Design review of a minibinder against an Actinomycetes VOC family protein

The binder covered the edge and face of a beta sheet on the target, a VOC family protein from Actinomycetes, along with a short helix near the target's N-terminus. Every structure and binding outcome described here was predicted by modelling the two proteins together, and none was measured.

Target sequence: MDVPEHYQHAVIPHIMVDDAAAAIDFYTRAFGASELFRLDGGHGRIVHAEISIEGSTLMLGDPEPPFAPPGATTPVALHVYVPDVDALTERAVAAGAELLAPPADMAYGARQSMLRDPFAHIWIFLTPLDA

Starting binder, 94 residues: MRRLSRRNARRLLREIRKALRRLEREAKKGRSEEDLKRIARREIKRIEELADELNVELSIYVPEGVSIEIMIRTLKYLKILISRAEKSGIFSFR

Backbone model:
């Protein structure tokens, strides 16, 4: 099989973002992402890129039919456990994210925030309360 | 990179497959990770040079400091994308 082993046995999110180069910069600054690689097809278009957030892979690229960026609502939220949700939320809002719900302690034992990024994807960030 | 002829796709695939086989062979010889990364960057450059010769817009960016596993992952994903284009005759990198 020519499929890389690390793609096997996982559900890997593949999101559409307009403009993907700007999105990689934002996710790096705001969410502490690390860029793994990008395949650039010219004319400012990223065909495929991968980043790592807290050790997990996220695939992204500029939109191409039949895919589009999210609208006002989305059926998907991206959950990420992070060391310090308060610091991340403050940094992300300063970088341009929209605060949908400020960090708050949840009954299930995590401090949680909810953000919409500048590319319209929704993120839920969490820090365990006994951390 | 809207159109990629079947011939050009085959040429790119041949170089990508050669790169992956070379990296596998060198890994079996016990090359250090730094040596394997150096080999991988040379192979990536060679693939980009072929793409340029074929008037195919392709840039393969792998940041400094990523592991050899990521560099190999990049090549394997590119192989999949170009294989799809060879079969369809119409090229989108998705």
């Amino acid at each position: 099989m020519d499929v890389p082993e690390h793609y096997q046995h996982a559900v890997i999110p593949h999101i559409m973002v307009d403009d993907a180069a700007a999105a990689i910069d934002f996710y790096t600054r705001a969410f502490g992402a690390s860029e793994l690689f990008r395949l650039d097809g010219g004319h400012g278009r990223i065909v495929h890129a991968e980043i790592s957030i807290e050790g997990s892979t996220l695939m992204l690229g500029d939109p191409e039919p039949p895919f589009a960026p999210p609208g006002a609502t989305t059926p998907v939220a991206l959950h990420v456990y992070v060391p310090d949700v308060d610091a991340l939320t403050e940094r992300a809002v300063a970088a341009g994210a929209e605060l949908l719900a400020p960090p708050a302690d949840m009954a299930y034992g995590a401090r949680q925030s909810m953000l919409r990024d500048p590319f319209a994807h929704i993120w839920i960030f969490l820090t365990p309360l006994d951390a | 990179m809207r159109r990629l002829s079947r011939r050009n796709a085959r040429r790119l695939l041949r170089e990508i497959r050669k790169a992956l086989r070379r990296l596998e062979r060198e890994a079996k010889k016990g090359r250090s990770e730094e040596d394997l990364k150096r080999i991988a960057r040379r192979e990536i450059k060679r693939i980009e040079e072929l793409a340029d010769e074929l008037n195919v817009e392709l840039s393969i960016y792998v940041p400094e400091g990523v592991s050899i596993e990521i560099m190999i992952r990049t090549l394997k994903y590119l192989k999949i994308l170009i294989s799809r284009a060879e079969k369809s005759g119409i090229f989108s990198f998705r």

In the starting model, the binder's first strand paired with the sheet edge through backbone hydrogen bonds, Ser59 to target Asp40 and Tyr61 to target Arg38. Its third helix laid Ile70, Thr74, Tyr77 and Leu78 over a hydrophobic patch formed by target Leu36, Phe37 and Leu39, while binder Arg73 made a salt bridge with target Glu50. Each step was made from, and compared with, the best design up to that point, called the reference.

Step 1. Binder phenylalanine 93, which rested on target Val47 from the C-terminal loop, was mutated to asparagine. The variant was predicted to bind more tightly and became the reference. Asn93 had no lasting contact, but binder Ile90 now lay against target Val47 and made a backbone hydrogen bond to target Arg45, while binder Lys79 lost its salt bridge to target Asp2. Removing the ring may have let the loop settle more favorably.

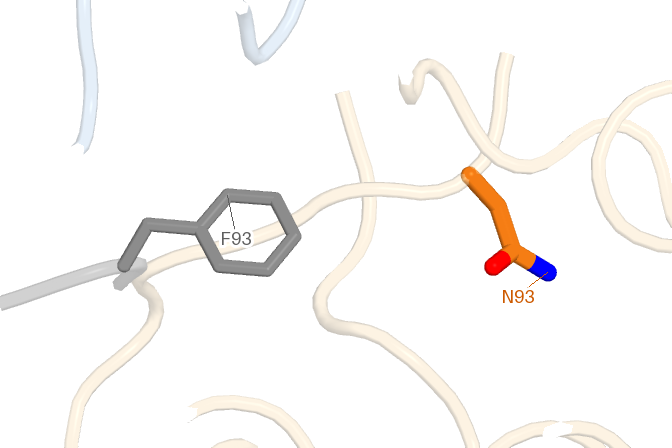
Phenylalanine 93 to asparagine, with the old binder overlaid on the new pose, the old side chain gray and the new one orange; target residues, blue in close-ups, are too distant to appear here. Only one of the repeated predictions is pictured each time, with dashes for its possible hydrogen bonds; a bond that most other predictions lack is treated as absent in the text.

Step 2. Valine 66, in a binder loop that grazed target Glu35 and Leu36, was changed to isoleucine. Predicted binding was about the same, and the reference stood. The longer side chain packed against Leu36, but binder Tyr77 lost contact with target Tyr7, possibly an even trade.

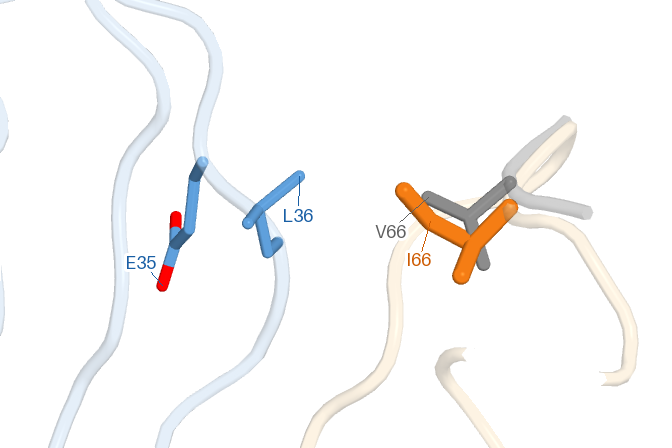
Valine 66 to isoleucine, with target Glu35 and Leu36.

Step 3. Three binder mutations came together: arginine 2 to glutamine, threonine 74 to alanine and isoleucine 82 to methionine. Of the old residues, only Thr74 had a consistent partner, target Phe37. The combination outperformed the reference in silico, and all three were carried forward. Gln2 hydrogen-bonded to the backbone of target Gly41, Ala74 stayed on Phe37, and Met82 remained unengaged. Binder Ile90 lost its contacts, while Asn93 now packed against target Val47 and hydrogen-bonded to its backbone and to target His48. A smaller residue at 74 may have seated the helix better, though this step could not apportion the credit.

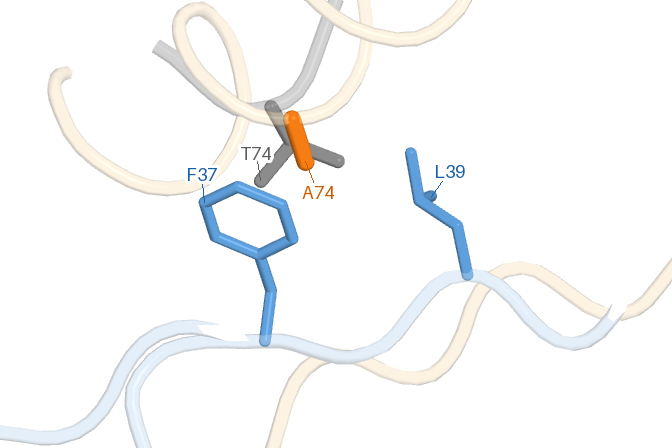
Threonine 74 to alanine, with target Phe37 and Leu39.

Step 4. Arginine 46, on the binder's second helix and without a regular target contact, was mutated to lysine. The prediction was essentially unchanged, so arginine stayed. Lysine found no partner either, and a charge-preserving swap outside the interface probably had little to affect.

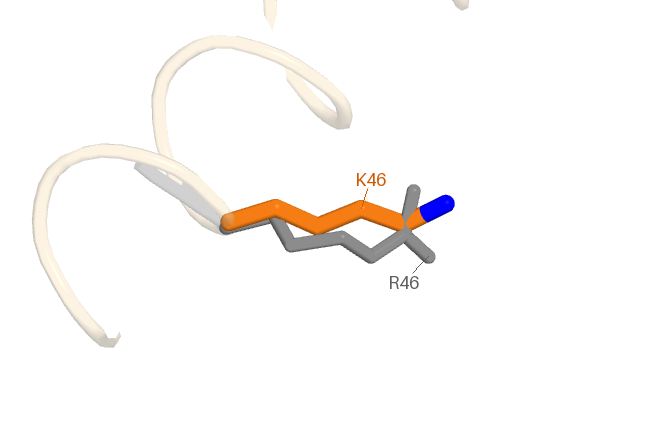
Arginine 46 to lysine, with no target residue near enough to show.

Step 5. The binder's strand received serine 59 to glutamine and isoleucine 60 to valine, and its C-terminal loop phenylalanine 91 to serine. Ser59 had paired with target Asp40, Ile60 had touched Leu39, and Phe91 had covered Gly41 and Val47. The result was a predicted loss, and the set was dropped. The strand kept its contacts, but Ser91 made none, and the hydrogen bonds from binder Gln2 to target Gly41 and binder Asn93 to target His48 disappeared. Losing the aromatic ring was a plausible cause, although it was not tested alone.

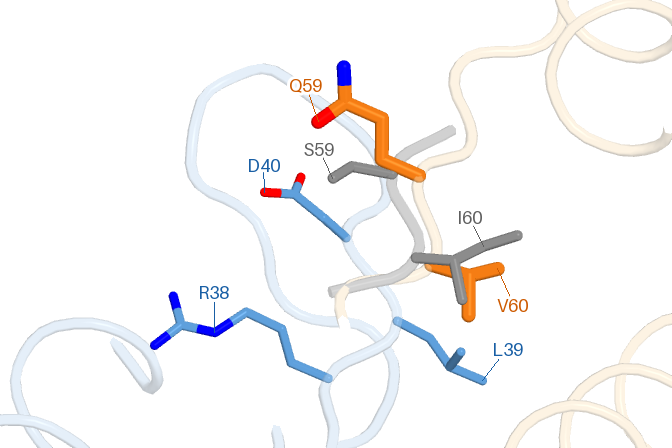
Serine 59 to glutamine and isoleucine 60 to valine, with target Arg38, Leu39 and Asp40.

Step 6. This step combined binder valine 62 to isoleucine, alanine 74 to glycine and leucine 81 to threonine. Ala74 had sat on target Phe37, whereas Val62 had only brushed target Leu36 and Phe37, and Leu81 target Leu39 and Val47. The variant came out far behind in the prediction and was discarded. Contacts at 62 and 81 remained faint, and Gly74 scarcely reached Phe37. Glycine and threonine both suit helices poorly, so a less stable third helix may have compounded the lost packing.

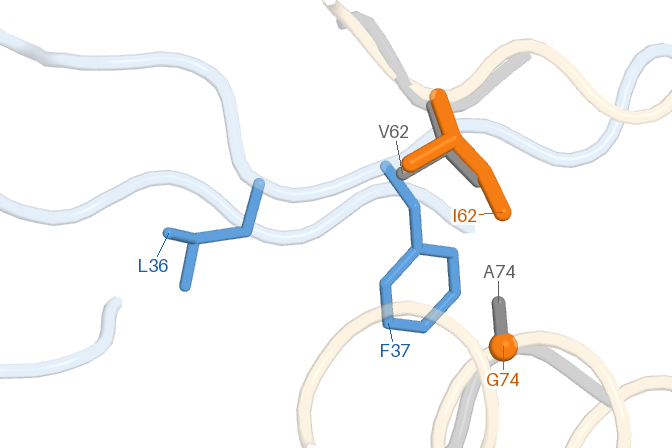
Alanine 74 to glycine and valine 62 to isoleucine, with target Leu36 and Phe37.

Step 7. Binder tyrosine 61 was mutated to histidine, alanine 74 to leucine and asparagine 93 to histidine. On the target, the first had touched Glu35 and Arg38, the second Phe37, and the third Val47, His48 and Glu64. This design was predicted to bind more weakly and was not kept. His61 held Arg38 but lost Glu35, and Leu74 still met Phe37. His93 kept the backbone bond to Glu64 but exchanged Val47 and His48 for target His14 and Phe67. Either the lost contacts or the bulk at 74 could have been responsible.

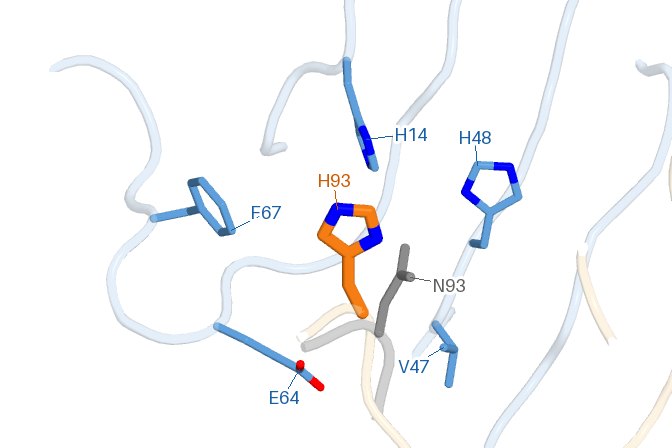
Asparagine 93 to histidine, with target His14, Val47, His48, Glu64 and Phe67.

Step 8. Binder alanine 74, facing target Phe37, was mutated on its own to valine. It underperformed in silico, and alanine was retained. Val74 still touched Phe37 and some packing was added elsewhere, but binder Asn93 lost its hydrogen bond to target His48. Valine is beta-branched like the original threonine, which suggested that a small, helix-favoring side chain fitted best against this ring.

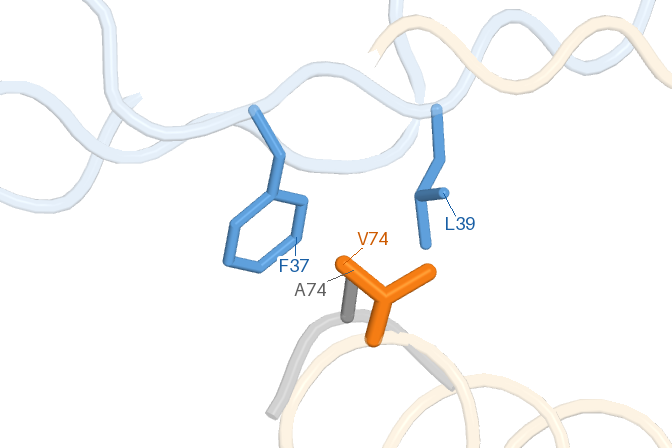
Alanine 74 to valine, with target Phe37 and Leu39.

Step 9. Arginine 73 on the binder's third helix was changed to tryptophan. It had lain against target Pro4, His6, Tyr7 and Phe37, with a hydrogen bond to His6 and a salt bridge to Glu50. The two designs were about level in the prediction, and arginine stayed. Tryptophan kept most of the packing and hydrogen-bonded to Tyr7 and Glu50, which perhaps made up for the salt bridge, though contacts also shifted elsewhere.

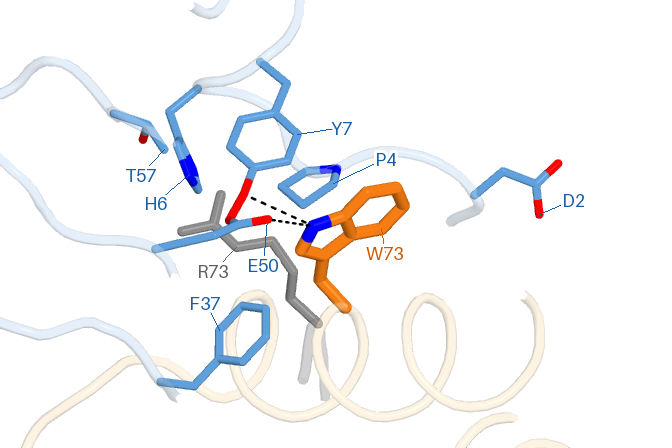
Arginine 73 to tryptophan, with target residues including Pro4, His6, Tyr7, Phe37 and Glu50.

Step 10. Binder serine 92, a loop residue in marginal contact with target Val47 and Glu64, became leucine. Computed binding hardly moved, leaving the reference in place. Leu92 leaned on Glu64, but a hydrophobic group probably had little to gain beside that acidic residue.

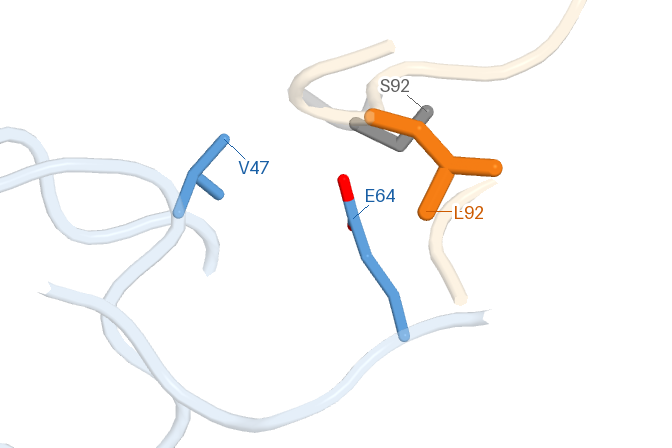
Serine 92 to leucine, with target Val47 and Glu64.

Step 11. The binder mutations were leucine 81 to phenylalanine, phenylalanine 91 to asparagine and serine 92 to arginine. Phe91 had packed against target Gly41 and Val47, while Leu81 had skimmed Leu39 and Val47, and Ser92 Val47 and Glu64. A large predicted loss followed, and none was adopted. Phe81 reached Val47 and Arg92 formed a salt bridge with Glu64, but Asn91 had no partner and binder Asn93 let go of target Val47 and His48. As in step 5, removing Phe91 may have loosened the loop, although the other mutations could have contributed.

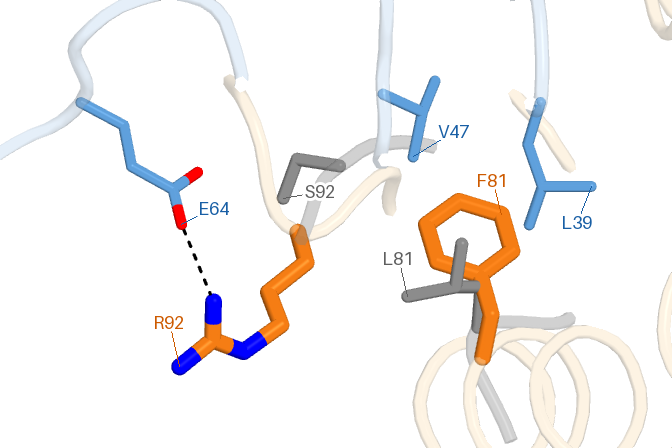
Serine 92 to arginine and leucine 81 to phenylalanine, with target Leu39, Val47 and Glu64.

Step 12. Serine 59, whose backbone paired the binder's strand with target Asp40, was mutated to leucine. There was no clear predicted gain or loss, so serine remained. Leucine preserved the pairing and added packing against Asp40, suggesting that the backbone mattered more here than the side chain.

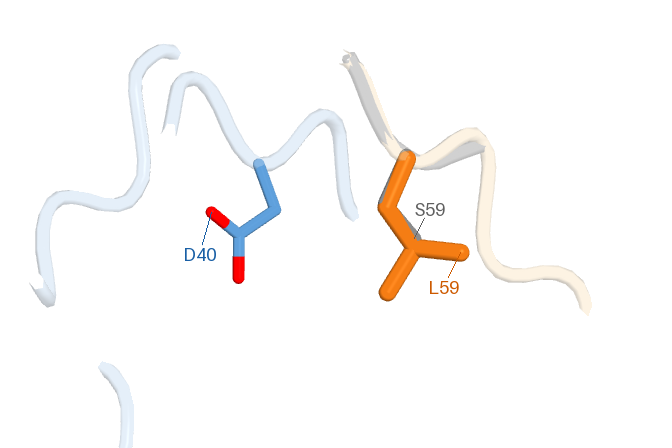
Serine 59 to leucine, with target Asp40.

Step 13. Binder tyrosine 61 was changed to aspartate, proline 63 to glutamate and asparagine 93 to histidine. Tyr61 and Pro63 had both touched target Glu35, Tyr61 also Arg38, and Asn93 had bonded to Val47, His48 and Glu64. The set was predicted to destabilize the complex and was dropped. Glu63 added a backbone bond with target Leu36, but it lay near target Glu35, as Asp61 did near target Asp40. His93 kept Val47 and reached target Asp62, but lost His48. Repulsion between like charges and the loss of asparagine were both plausible causes.

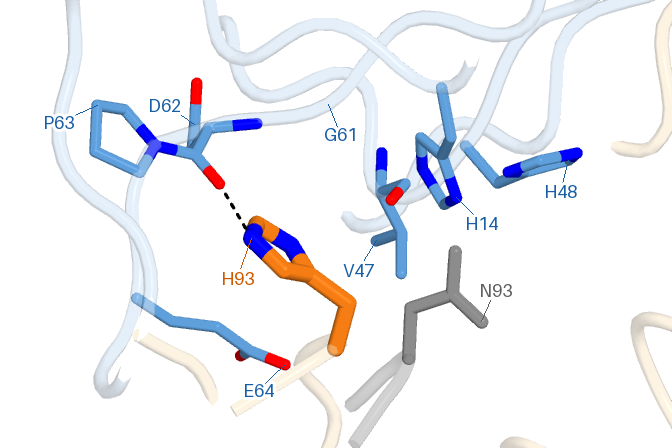
Asparagine 93 to histidine, with target residues including His14, Val47, His48, Asp62 and Glu64.

Step 14. The binder's C-terminal arginine 94, which lightly touched target Glu64, Pro65 and Pro66, was mutated to phenylalanine. The variant came out ahead in the prediction and became the reference. Phe94 nestled against target His14, Met16, Glu64 and Phe67, with a backbone hydrogen bond to Glu64, and binder Tyr77 regained its hydrogen bond to target His48. The ring probably suited this partly hydrophobic site better than a flexible, charged chain did.

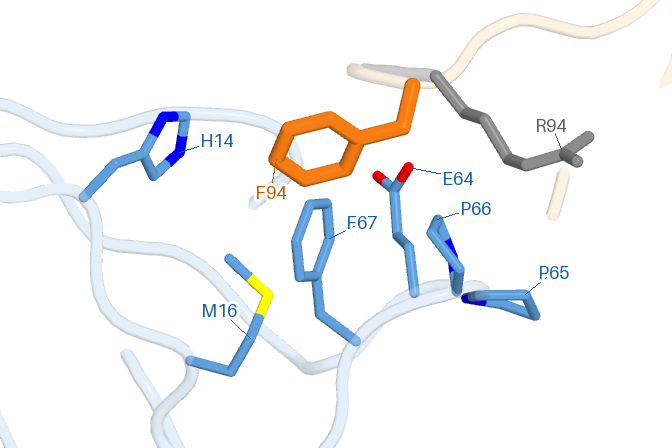
Arginine 94 to phenylalanine, with target His14, Met16, Glu64, Pro65, Pro66 and Phe67.

Step 15. Leucine 78, which met target Leu39 from the binder's third helix, was changed to alanine. Predicted binding was comparable, and leucine was kept. Ala78 still reached Leu39, and binder Leu81 closed in on target Leu39 and Val47, perhaps compensating for the missing bulk.

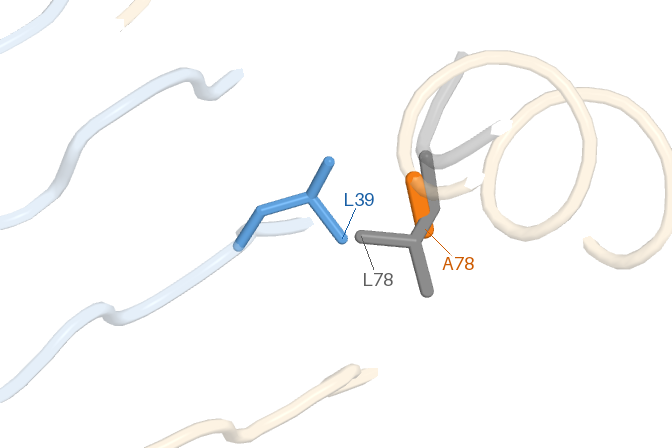
Leucine 78 to alanine, with target Leu39.

Step 16. Binder serine 59, the strand partner of target Asp40, was mutated to tyrosine. It roughly matched the reference in silico and was not adopted. Like leucine, tyrosine kept the backbone bond and lay against Asp40, where extra packing again seemed to be worth little.

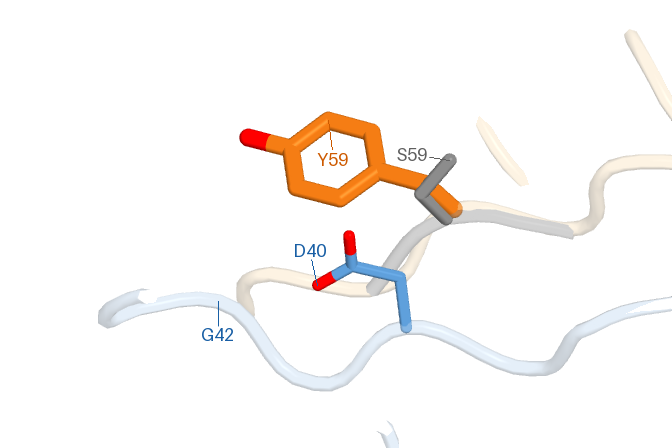
Serine 59 to tyrosine, with target Asp40 and Gly42.

Step 17. Binder phenylalanine 94, in contact with target His14, Met16, Glu64 and Phe67, was changed to lysine. The variant was predicted to bind more weakly, so phenylalanine stayed. Lysine retained most of those contacts but missed His14, and binder Tyr77 lost its hydrogen bond to target His48. With both arginine and lysine behind phenylalanine, the site appeared to favor a nonpolar ring over a positive charge, despite the nearby Glu64.

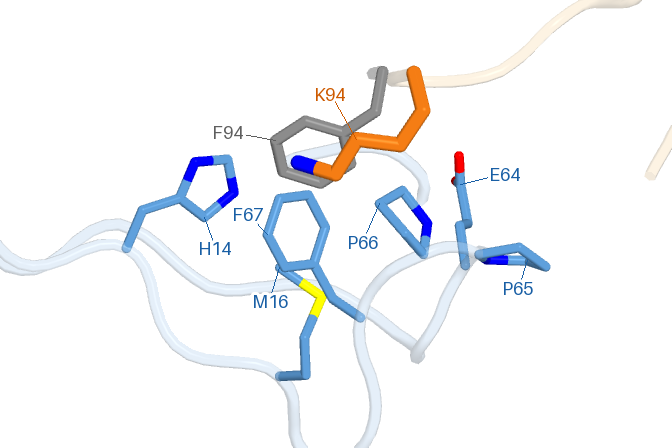
Phenylalanine 94 to lysine, with target His14, Met16, Glu64, Pro65, Pro66 and Phe67.

The best design was the one from step 14, carrying arginine 2 to glutamine, threonine 74 to alanine, isoleucine 82 to methionine, phenylalanine 93 to asparagine and arginine 94 to phenylalanine. It came out far ahead of the starting binder in the prediction, and its interface was modelled with confidence.

Final binder: MQRLSRRNARRLLREIRKALRRLEREAKKGRSEEDLKRIARREIKRIEELADELNVELSIYVPEGVSIEIMIRALKYLKILMSRAEKSGIFSNF

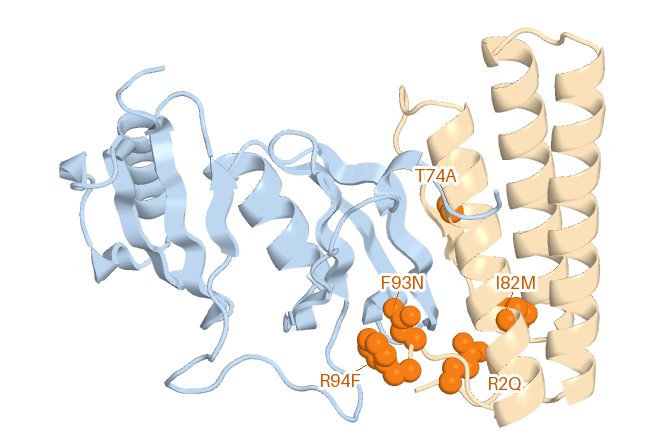
The whole final complex, with the target pale blue, the binder pale orange and the side chains that differ from the start as orange spheres.

Overall, the predictions favored a binder that held this target with a strand, a helix and a C-terminal loop. Binder residues 59 to 61 paired with the backbone of target Arg38 and Asp40, and position 59 tolerated small and large side chains. On the helix, Ile70, Ala74, Tyr77 and Leu78 covered target Leu36, Phe37 and Leu39. Alanine was the preferred residue at 74, whereas 78 accepted leucine or alanine, and 73 accepted arginine or tryptophan, each of which combined packing with a polar contact to target Glu50.

In the loop, the predictions favored phenylalanine at 94 against target His14, Met16 and Phe67, and asparagine at 93, which in the final model hydrogen-bonded to target His14, Val47, His48 and Glu64. Single mutations argued against valine at 74, phenylalanine at 93 and a basic residue at 94. Less certainly, because they arose only in combinations, the other changes to avoid were replacing Phe91 over target Val47 with a small polar residue, glycine or leucine at 74, histidine at 93, and acidic residues at 61 and 63 beside target Asp40 and Glu35.